The target is a MerR family transcriptional regulator from Actinomycetes, possibly a single domain of the full protein. Its site is a largely helical surface with adjoining loops, where nonpolar side chains lie among charged ones. The binder is a helical minibinder of 91 residues. All structures and binding effects described here are computed predictions, with no experimental measurement behind them.

Target sequence: MRIGELSSRTGASARSLRYYEQHGLLPTVRQPNGYRGYPESAVQRVRNIQAMLSVGFSVEEIRAFTDCLDDDMRSKPISPLAVRLLEERLRQLDERICRMVNLRVRIQRQLEQLRHRMNAEQRPCTEHKEHEEAV

Starting binder: SDIVEIMKEAIEELAKNPDNAEEVKEMRKLLKKFAKSTDDDEKIKLAQEILKLVKEVIKQNRKKGRPSPESVFFLVLLKMVIRRLRRRRRQ

Predicted starting complex, target first:
């Protein structure tokens, strides 16, 4: 099939499919007319790539699975190691969330300090609350 | 620790294939050293040795067809574990 059909069947844009090719996730076969050809197995392969990206796996991590990306993994027995892999992925995500929360707190503190300094360096002023009346 | 239990479970999944027996035997030895170590640099080195053995299992399985999903899951898990240990060392 051509890139347009693969795009339609998977919901992946042509840009995304070319990106997968560039990173070794999606093999291509050039047809005699110079167009990219894809086997029927490419549909399942793209779906598996999309699923792993959606839970935050990197391209490098997904590429490690290259021998099994063509399979419908939902029809296979659940591996205990697949559970452990997702648990470790959740732990990594929690660590990132903590780092982002800490960064946000640090930015808020810096903003508060700047606002207090700006008020102290300008003239004293009575704080006014301007409320727009709902008409 | 949870890391030791994850690695032990993964090694035992690979042990279910008797073709992996030599690599699994060495992985078990390395895991015992890993579990006893209190030095993160030593733990990283031991985990990297186990990673090398997992890559050998994958290579041998490809000669017979396709590597088992369990070996690939363990490969990715080990890379995540090594990354986590390296971050801890930098603190």
């Amino acid at each position: 099939m051509r890139i347009g059909e693969l795009s339609s069947r998977t919901g992946a844009s042509a840009r995304s499919l070319r990106y997968y090719e560039q990173h070794g996730l999606l093999p291509t076969v050039r047809q005699p007319n110079g167009y990219r050809g894809y086997p029927e197995s490419a549909v399942q392969r793209v779906r598996n790539i999309q699923a792993m990206l959606s839970v935050g796996f990197s391209v490098e991590e997904i590429r490690a699975f290259t021998d099994c990306l063509d399979d419908d993994m939902r029809s296979k027995p659940i591996s205990p190691l697949a559970v452990r892999l997702l648990e470790e992925r959740l732990r990594q995500l929690d660590e990132r969330i903590c780092r982002m929360v800490n960064l946000r707190v640090r930015i808020q503190r810096q903003l508060e300090q700047l606002r207090h300094r700006m008020n102290a360096e300008q003239r004293p002023c009575t704080e006014h609350k301007e409320h727009e009346e709902a008409v | 620790s949870d890391i030791v239990e994850i690695m032990k479970e993964a090694i035992e999944e690979l042990a279910k294939n008797p073709d992996n027996a030599e690599e699994v035997k060495e992985m078990r030895k390395l895991l015992k050293k890993f579990a006893k170590s209190t030095d993160d640099d030593e733990k990283i080195k031991l985990a990297q040795e186990i990673l090398k053995l997992v890559k050998e299992v994958i290579k041998q399985n490809r000669k017979k067809g396709r590597p088992s999903p369990e070996s690939v899951f363990f490969l990715v898990l080990l890379k995540m574990v090594i990354r986590r240990l390296r971050r801890r060392r930098r603190q």

In the starting model, the binder's fourth helix lays Val72, Phe73, Val76, Leu77 and Met80 across a patch formed by the target's Phe57, Ala64, Phe65, Leu81 and Leu85. The first helix runs past the target's Pro80, Leu81 and Arg84, and salt bridges line the edges.

The first trial combines E9Q and R84W, and predicted binding is far weaker. The binder's Glu9, in the first helix, forms a salt bridge to the target's Arg84, while its own Arg84, in the fourth, pairs with the target's Glu88. Both charges are removed, and the variant cannot be placed reliably on the target. Either loss could matter, as could the bulk of tryptophan.

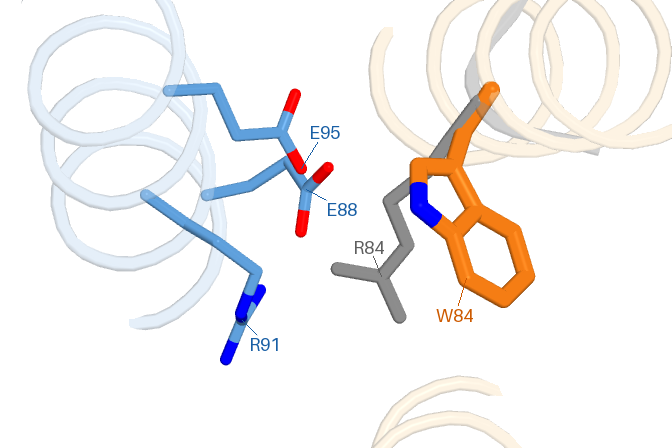
R84W overlaid on the earlier pose near target Glu88, Arg91 and Glu95, with the old side chain gray, the new one orange and target residues blue. Dashes in these pictures mark polar contacts in a single prediction; the discussion ignores those that don't recur across predictions.

R66K with F73Y is predicted to be harmless but brings no gain, so the starting design stays. Tyrosine keeps the phenylalanine's contacts with the target's Phe65, Ser79, Leu81, Ala82 and Leu85. Lysine in the binder's loop gives up the arginine's hydrogen bond to the target's Asp67 backbone and its salt bridge to Asp71, which therefore appear dispensable.

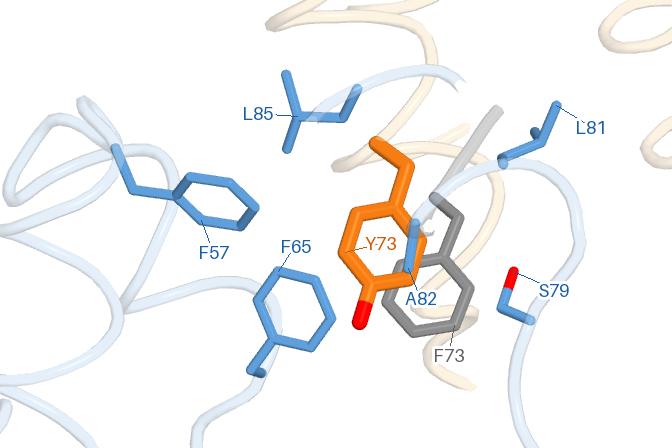
F73Y with target Phe57, Phe65, Ser79, Leu81, Ala82 and Leu85.

The pair E13D and M80Y is predicted to bind much worse. The binder's Glu13 rests against the target's Pro80 and Leu81, and Met80 reaches among the target's Phe57, Leu85, Glu88 and Gln92. No dependable complex emerges, perhaps because aspartate is too short or a rigid ring cannot fit where flexible methionine does.

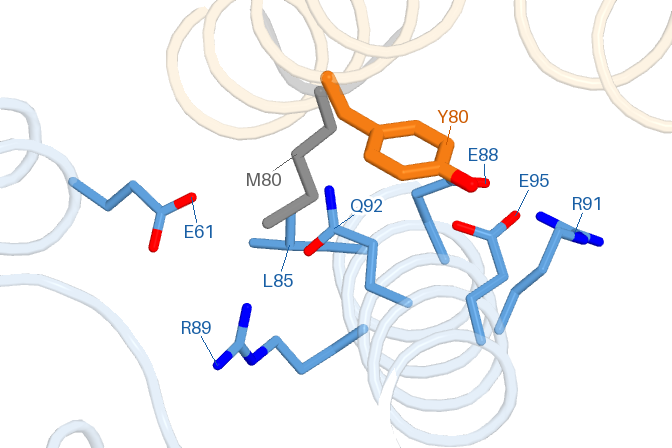
M80Y overlaid on the earlier pose near target Leu85, Glu88, Arg89 and Gln92.

With E9S and L77F, the design is expected to be a far weaker binder, and its position is uncertain. Serine cannot maintain the salt bridge to the target's Arg84. Phenylalanine may also crowd the space that the binder's Leu77 fills between the target's Arg84, Leu85 and Glu88.

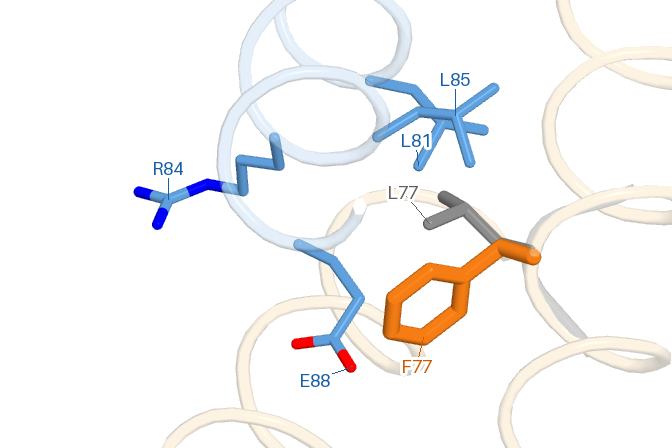
L77F with target Leu81, Arg84, Leu85 and Glu88.

The next trial joins V54A, F73Y and V81L. It is predicted to bind better and becomes the best design so far. Binder position 54 stays clear of the target, Tyr73 keeps the ring's contacts except that with Leu85, and the longer side chain at 81 just reaches the target's Glu88. Elsewhere, the binder's Pro69 meets the target's Cys68 and Met80 meets Arg89, while Arg66 loses its polar links. Alanine and leucine favor helices more than valine does, which may help, but no single mutation can be credited.

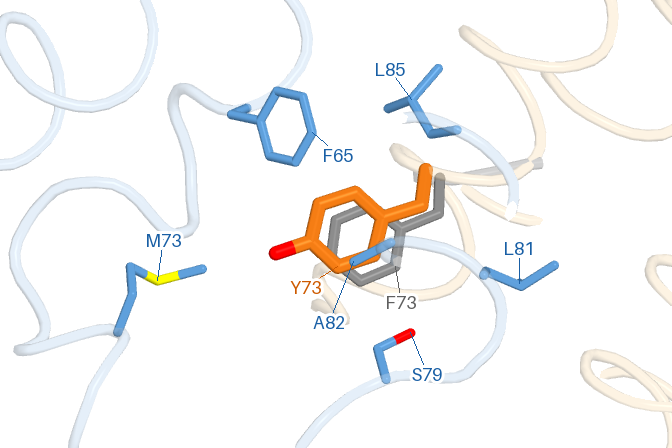
F73Y with target Phe65, Met73, Ser79, Leu81, Ala82 and Leu85.

Predicted binding is weaker when E9Q and R62G are added. Gln9 offers the target's Arg84 a hydrogen bond in place of a salt bridge, and glycine in the third helix abandons the binder's salt bridge to the target's Asp67. The binder shifts, and its Val76 and Leu77 lose some contact, suggesting that the peripheral charges help hold the central helix in place.

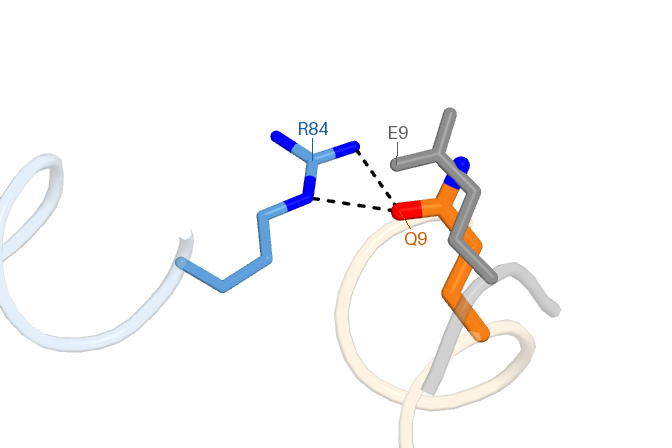
E9Q beside target Arg84.

V72P together with M80L is predicted to be helpful, and both are carried forward. Pro72 keeps the valine's contacts with the target's Ala64 and Phe65, and it lies near the start of the fourth helix, where proline is more easily accommodated. Leu80 stays against the target's Leu85, Glu88 and Arg89, with a backbone hydrogen bond now linking it to Gln92. The binder's Leu81 also settles more firmly against Glu88. Less flexible side chains in much the same space may explain the gain.

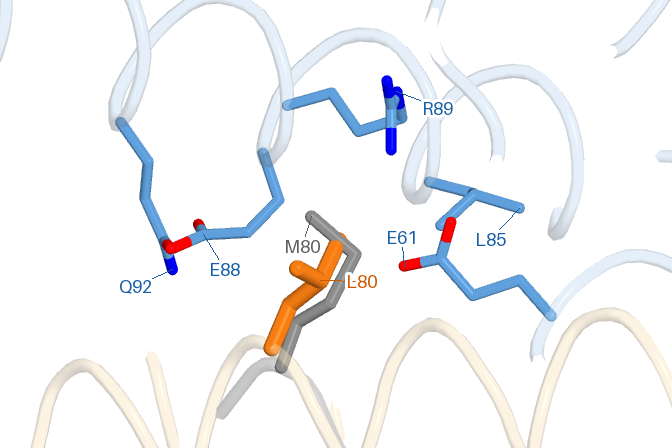
M80L with target Glu61, Leu85, Glu88, Arg89 and Gln92.

P72L and V76H give a design expected to be a much weaker binder, with no reliable placement. Both binder positions face the target's Phe65, and Val76 also touches Glu61 and Leu85. A polar imidazole probably suits this greasy patch poorly, and leucine may be too large beside the target's Ala64.

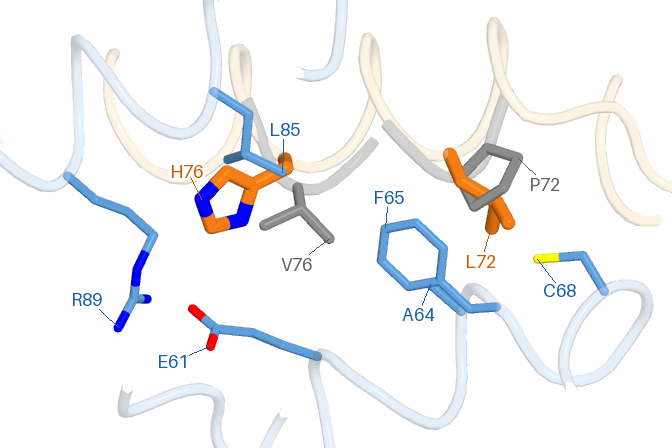
V76H and P72L overlaid on the earlier pose near target Glu61, Ala64, Phe65 and Leu85.

With V76L and L78A, predicted binding is stronger, making this the best design so far. Leu76 keeps the valine's contacts and extends to the target's Phe57, while the binder's Pro69 comes to rest on the target's Phe65. Position 78 makes no lasting contact in either form. Fuller coverage of the nonpolar patch is the likely explanation, although the two mutations are not tested separately.

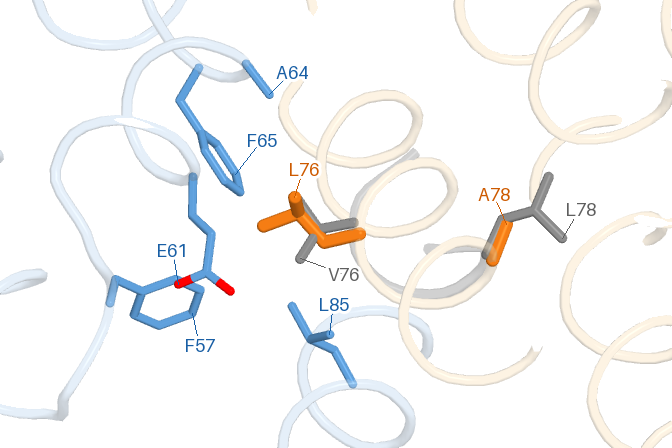
V76L and L78A with target Phe57, Glu61, Ala64, Phe65 and Leu85.

Combining K36G with P69L is predicted to be very harmful. The binder shifts, and position 69 leaves the target's Phe65 to graze Met100. Position 36, in the second helix, is away from the interface, though glycine could loosen the fold there.

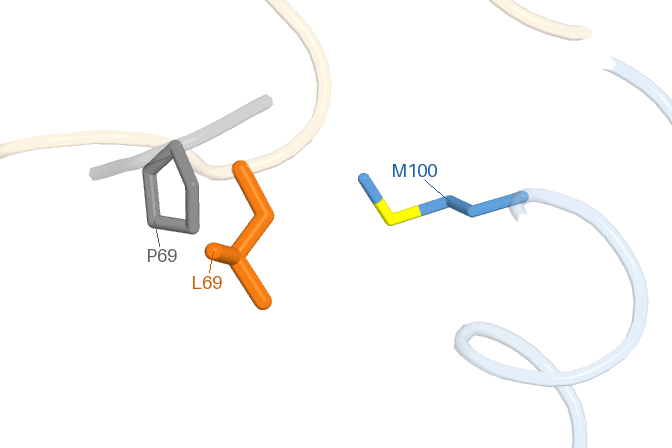
P69L near target Met100, with the old binder overlaid on the new pose.

The variant carrying E13M and R89A is predicted to bind far worse. It adopts a different pose, in which Met13 lies against the target's Val55, Gly56 and Arg96 instead of Pro80 and Leu81. Binder position 89 has no stable contact before or after. An added nonpolar side chain may encourage a competing arrangement.

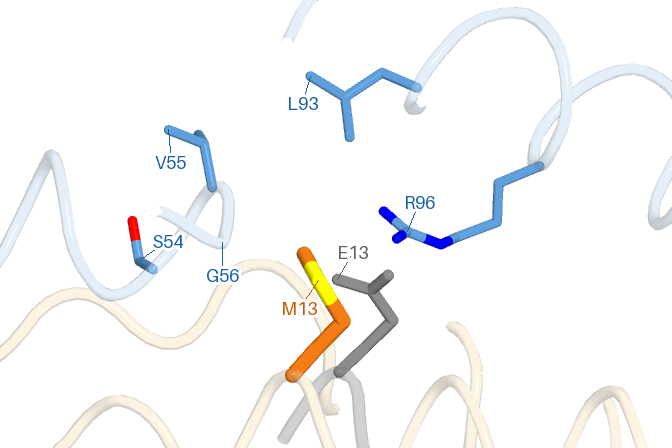
E13M near target Val55, Gly56 and Arg96, with the old binder overlaid on the new pose.

For I6L with R87A, predicted binding is much weaker and the complex is poorly defined. The binder's Ile6 only brushes the target's Glu88, and its Arg87 sits near the target's similarly charged Arg99. These contacts do not explain the result.

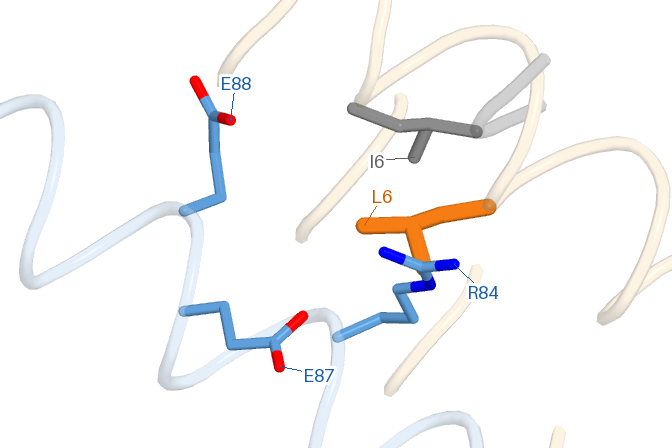
I6L overlaid on the earlier pose near target Arg84, Glu87 and Glu88.

I6L, A10G and R88M together leave predicted binding about the same and are not kept. Leu6 rests on the target's Arg84, Gly10 skims the target's Leu81 as alanine does, and binder position 88 makes no lasting contact. Since I6L is tolerated here, R87A is the likelier cause of the preceding loss.

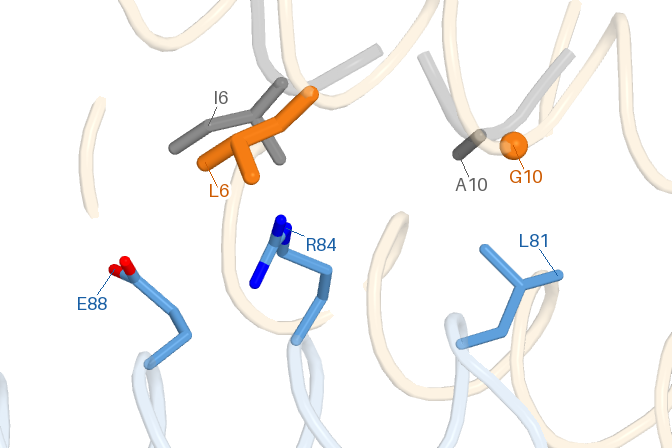
I6L and A10G with target Leu81, Arg84 and Glu88.

A10G with R90A is predicted to be harmless, and the best design so far is unchanged. Position 10 still skims the target's Leu81, and position 90 stays out of contact. The binder's Pro69 loses its contact with the target's Phe65, and Glu70 its hydrogen bond to Ser79, at no evident cost.

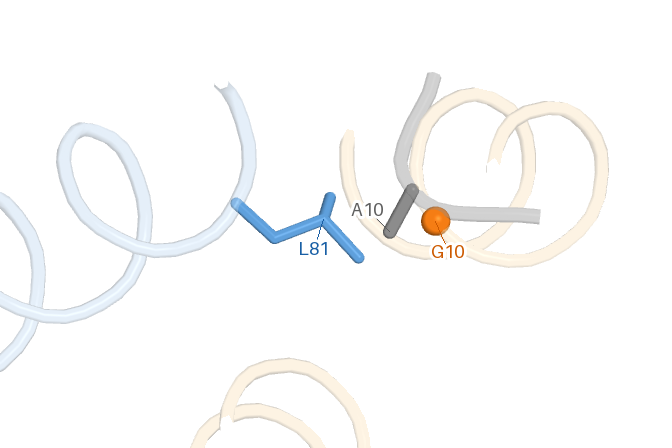
A10G beside target Leu81.

E22P and E56Q make little difference to predicted binding and are set aside. These positions, in the binder's second and third helices, do not engage the target before or after, though the binder's Leu80 loses touch with the target's Leu85.

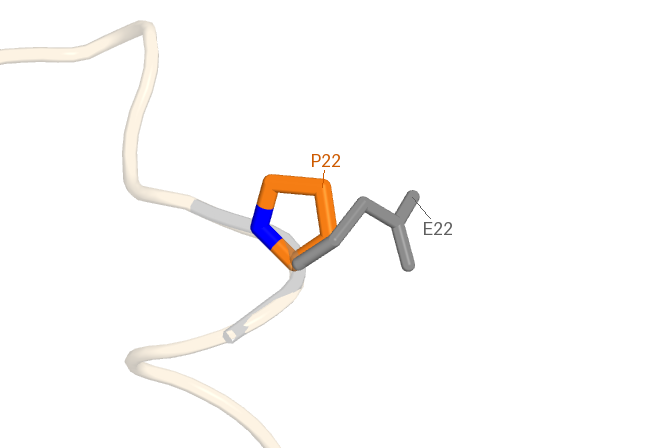
E22P, with no target residue near enough to be drawn.

Pairing K52A with P69L yields a design expected to be a far weaker binder, with no dependable pose. The binder's Lys52 lies off the interface, whereas Pro69 touches the target's Phe65. Two large losses now share P69L, which points to the proline. Its ring may matter more for shaping the start of the fourth helix than for that contact, which the A10G and R90A variant does without.

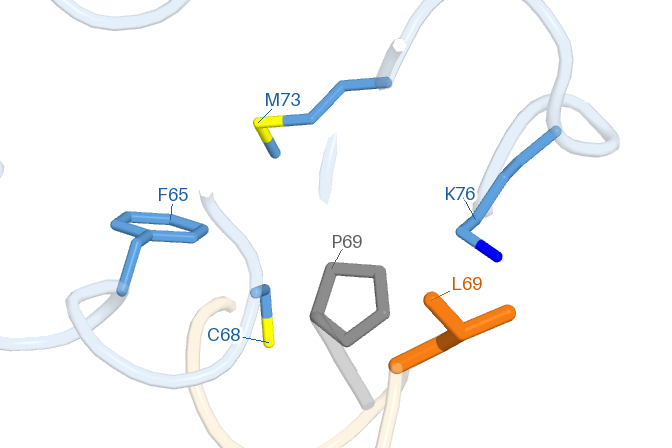
P69L overlaid on the earlier pose near target Phe65, Cys68, Met73 and Lys76.

Y73L with L76V is predicted to bind much worse, and its placement is uncertain. The mutations remove the aromatic ring from among the target's Phe65, Ser79, Leu81 and Ala82, and shorten the side chain that reaches Phe57. Earlier designs hold their pose with Val76, so the missing ring is the stronger suspect.

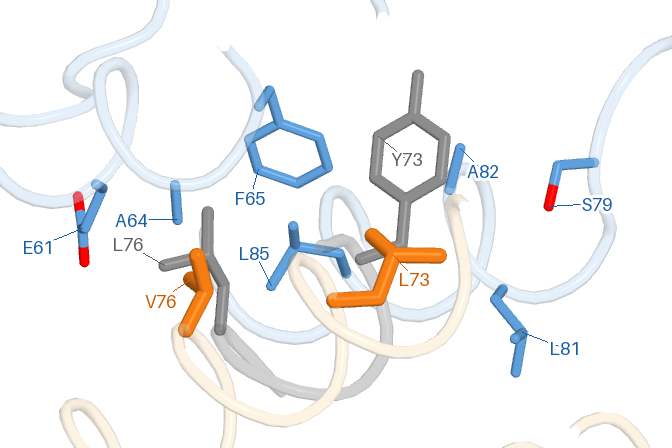
Y73L and L76V with target Glu61, Ala64, Phe65, Ser79, Leu81, Ala82 and Leu85.

The combination of I6W, E13W and R62S is predicted to be highly harmful. It puts two bulky rings on the binder's first helix, where the old side chains meet the target's Glu88, Pro80 and Leu81, and removes the salt bridge to Asp67. Crowding or the lost charge pair could account for the lack of a well-defined complex.

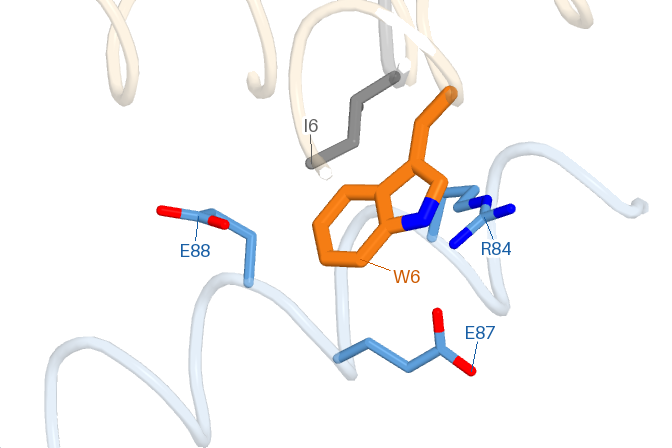
I6W overlaid on the earlier pose near target Arg84, Glu87 and Glu88.

Predicted binding is far weaker with L75E, L77E and L81F, and no trustworthy pose is found. The binder's Leu75 lightly touches the target's Ala64, Leu77 lies against Arg84, Leu85 and Glu88, and the binder's Leu81 also meets Glu88. Glutamate at 77 would bring charge against a leucine and close to another acid, a plausible penalty, though the other mutations may contribute.

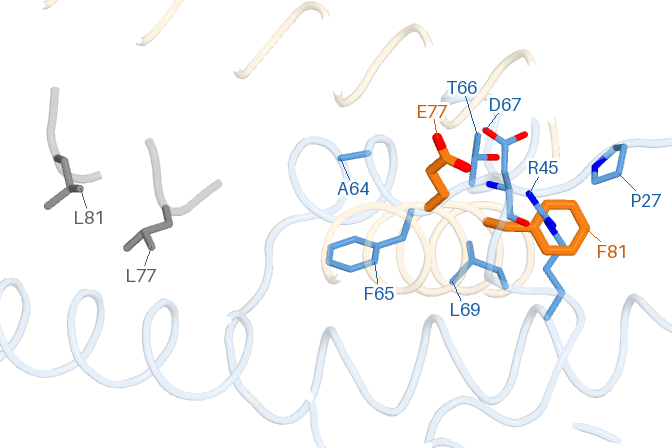
L77E and L81F overlaid on the earlier pose, with target residues including Ala64, Phe65, Thr66 and Asp67.

The best design overall carries V54A, V72P, F73Y, V76L, L78A, M80L and V81L. It is predicted to bind far better than the starting design, with a confidently modelled interface.

Final binder: SDIVEIMKEAIEELAKNPDNAEEVKEMRKLLKKFAKSTDDDEKIKLAQEILKLAKEVIKQNRKKGRPSPESPYFLLLAKLLIRRLRRRRRQ

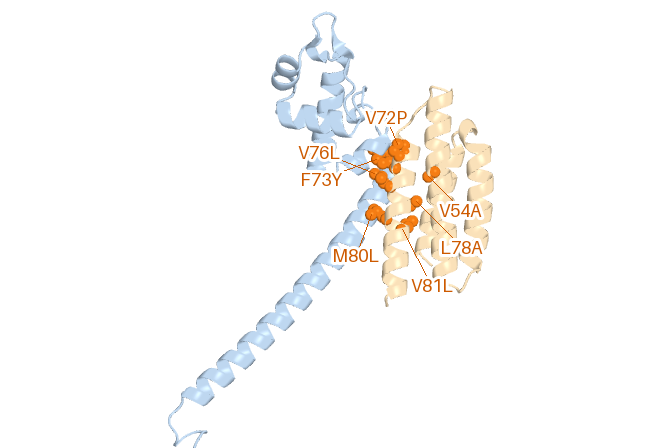
The whole final complex, with the target pale blue, the binder pale orange and side chains that differ from the start as orange spheres.

The predictions favor a binder whose fourth helix covers the target's nonpolar patch with closely fitting side chains. That means prolines at binder positions 69 and 72 beside the target's Phe65, an aromatic ring at 73, and leucines at 76, 77, 80 and 81, spanning the surface from the target's Phe57 across Leu85 to Glu88. At the rim, they favor keeping the binder's Glu9, Arg62 and Arg84 opposite the target's Arg84, Asp67 and Glu88, along with the binder's Glu13 and, for reasons the contacts leave unclear, Arg87.

Because the mutations come in groups, the cautions apply most firmly to combinations. The models argue against replacing Pro69 with leucine, removing the ring at 73, placing polar side chains at 76 or 77, forcing aromatic rings into 77 or 80, and stripping away the rim's salt bridges.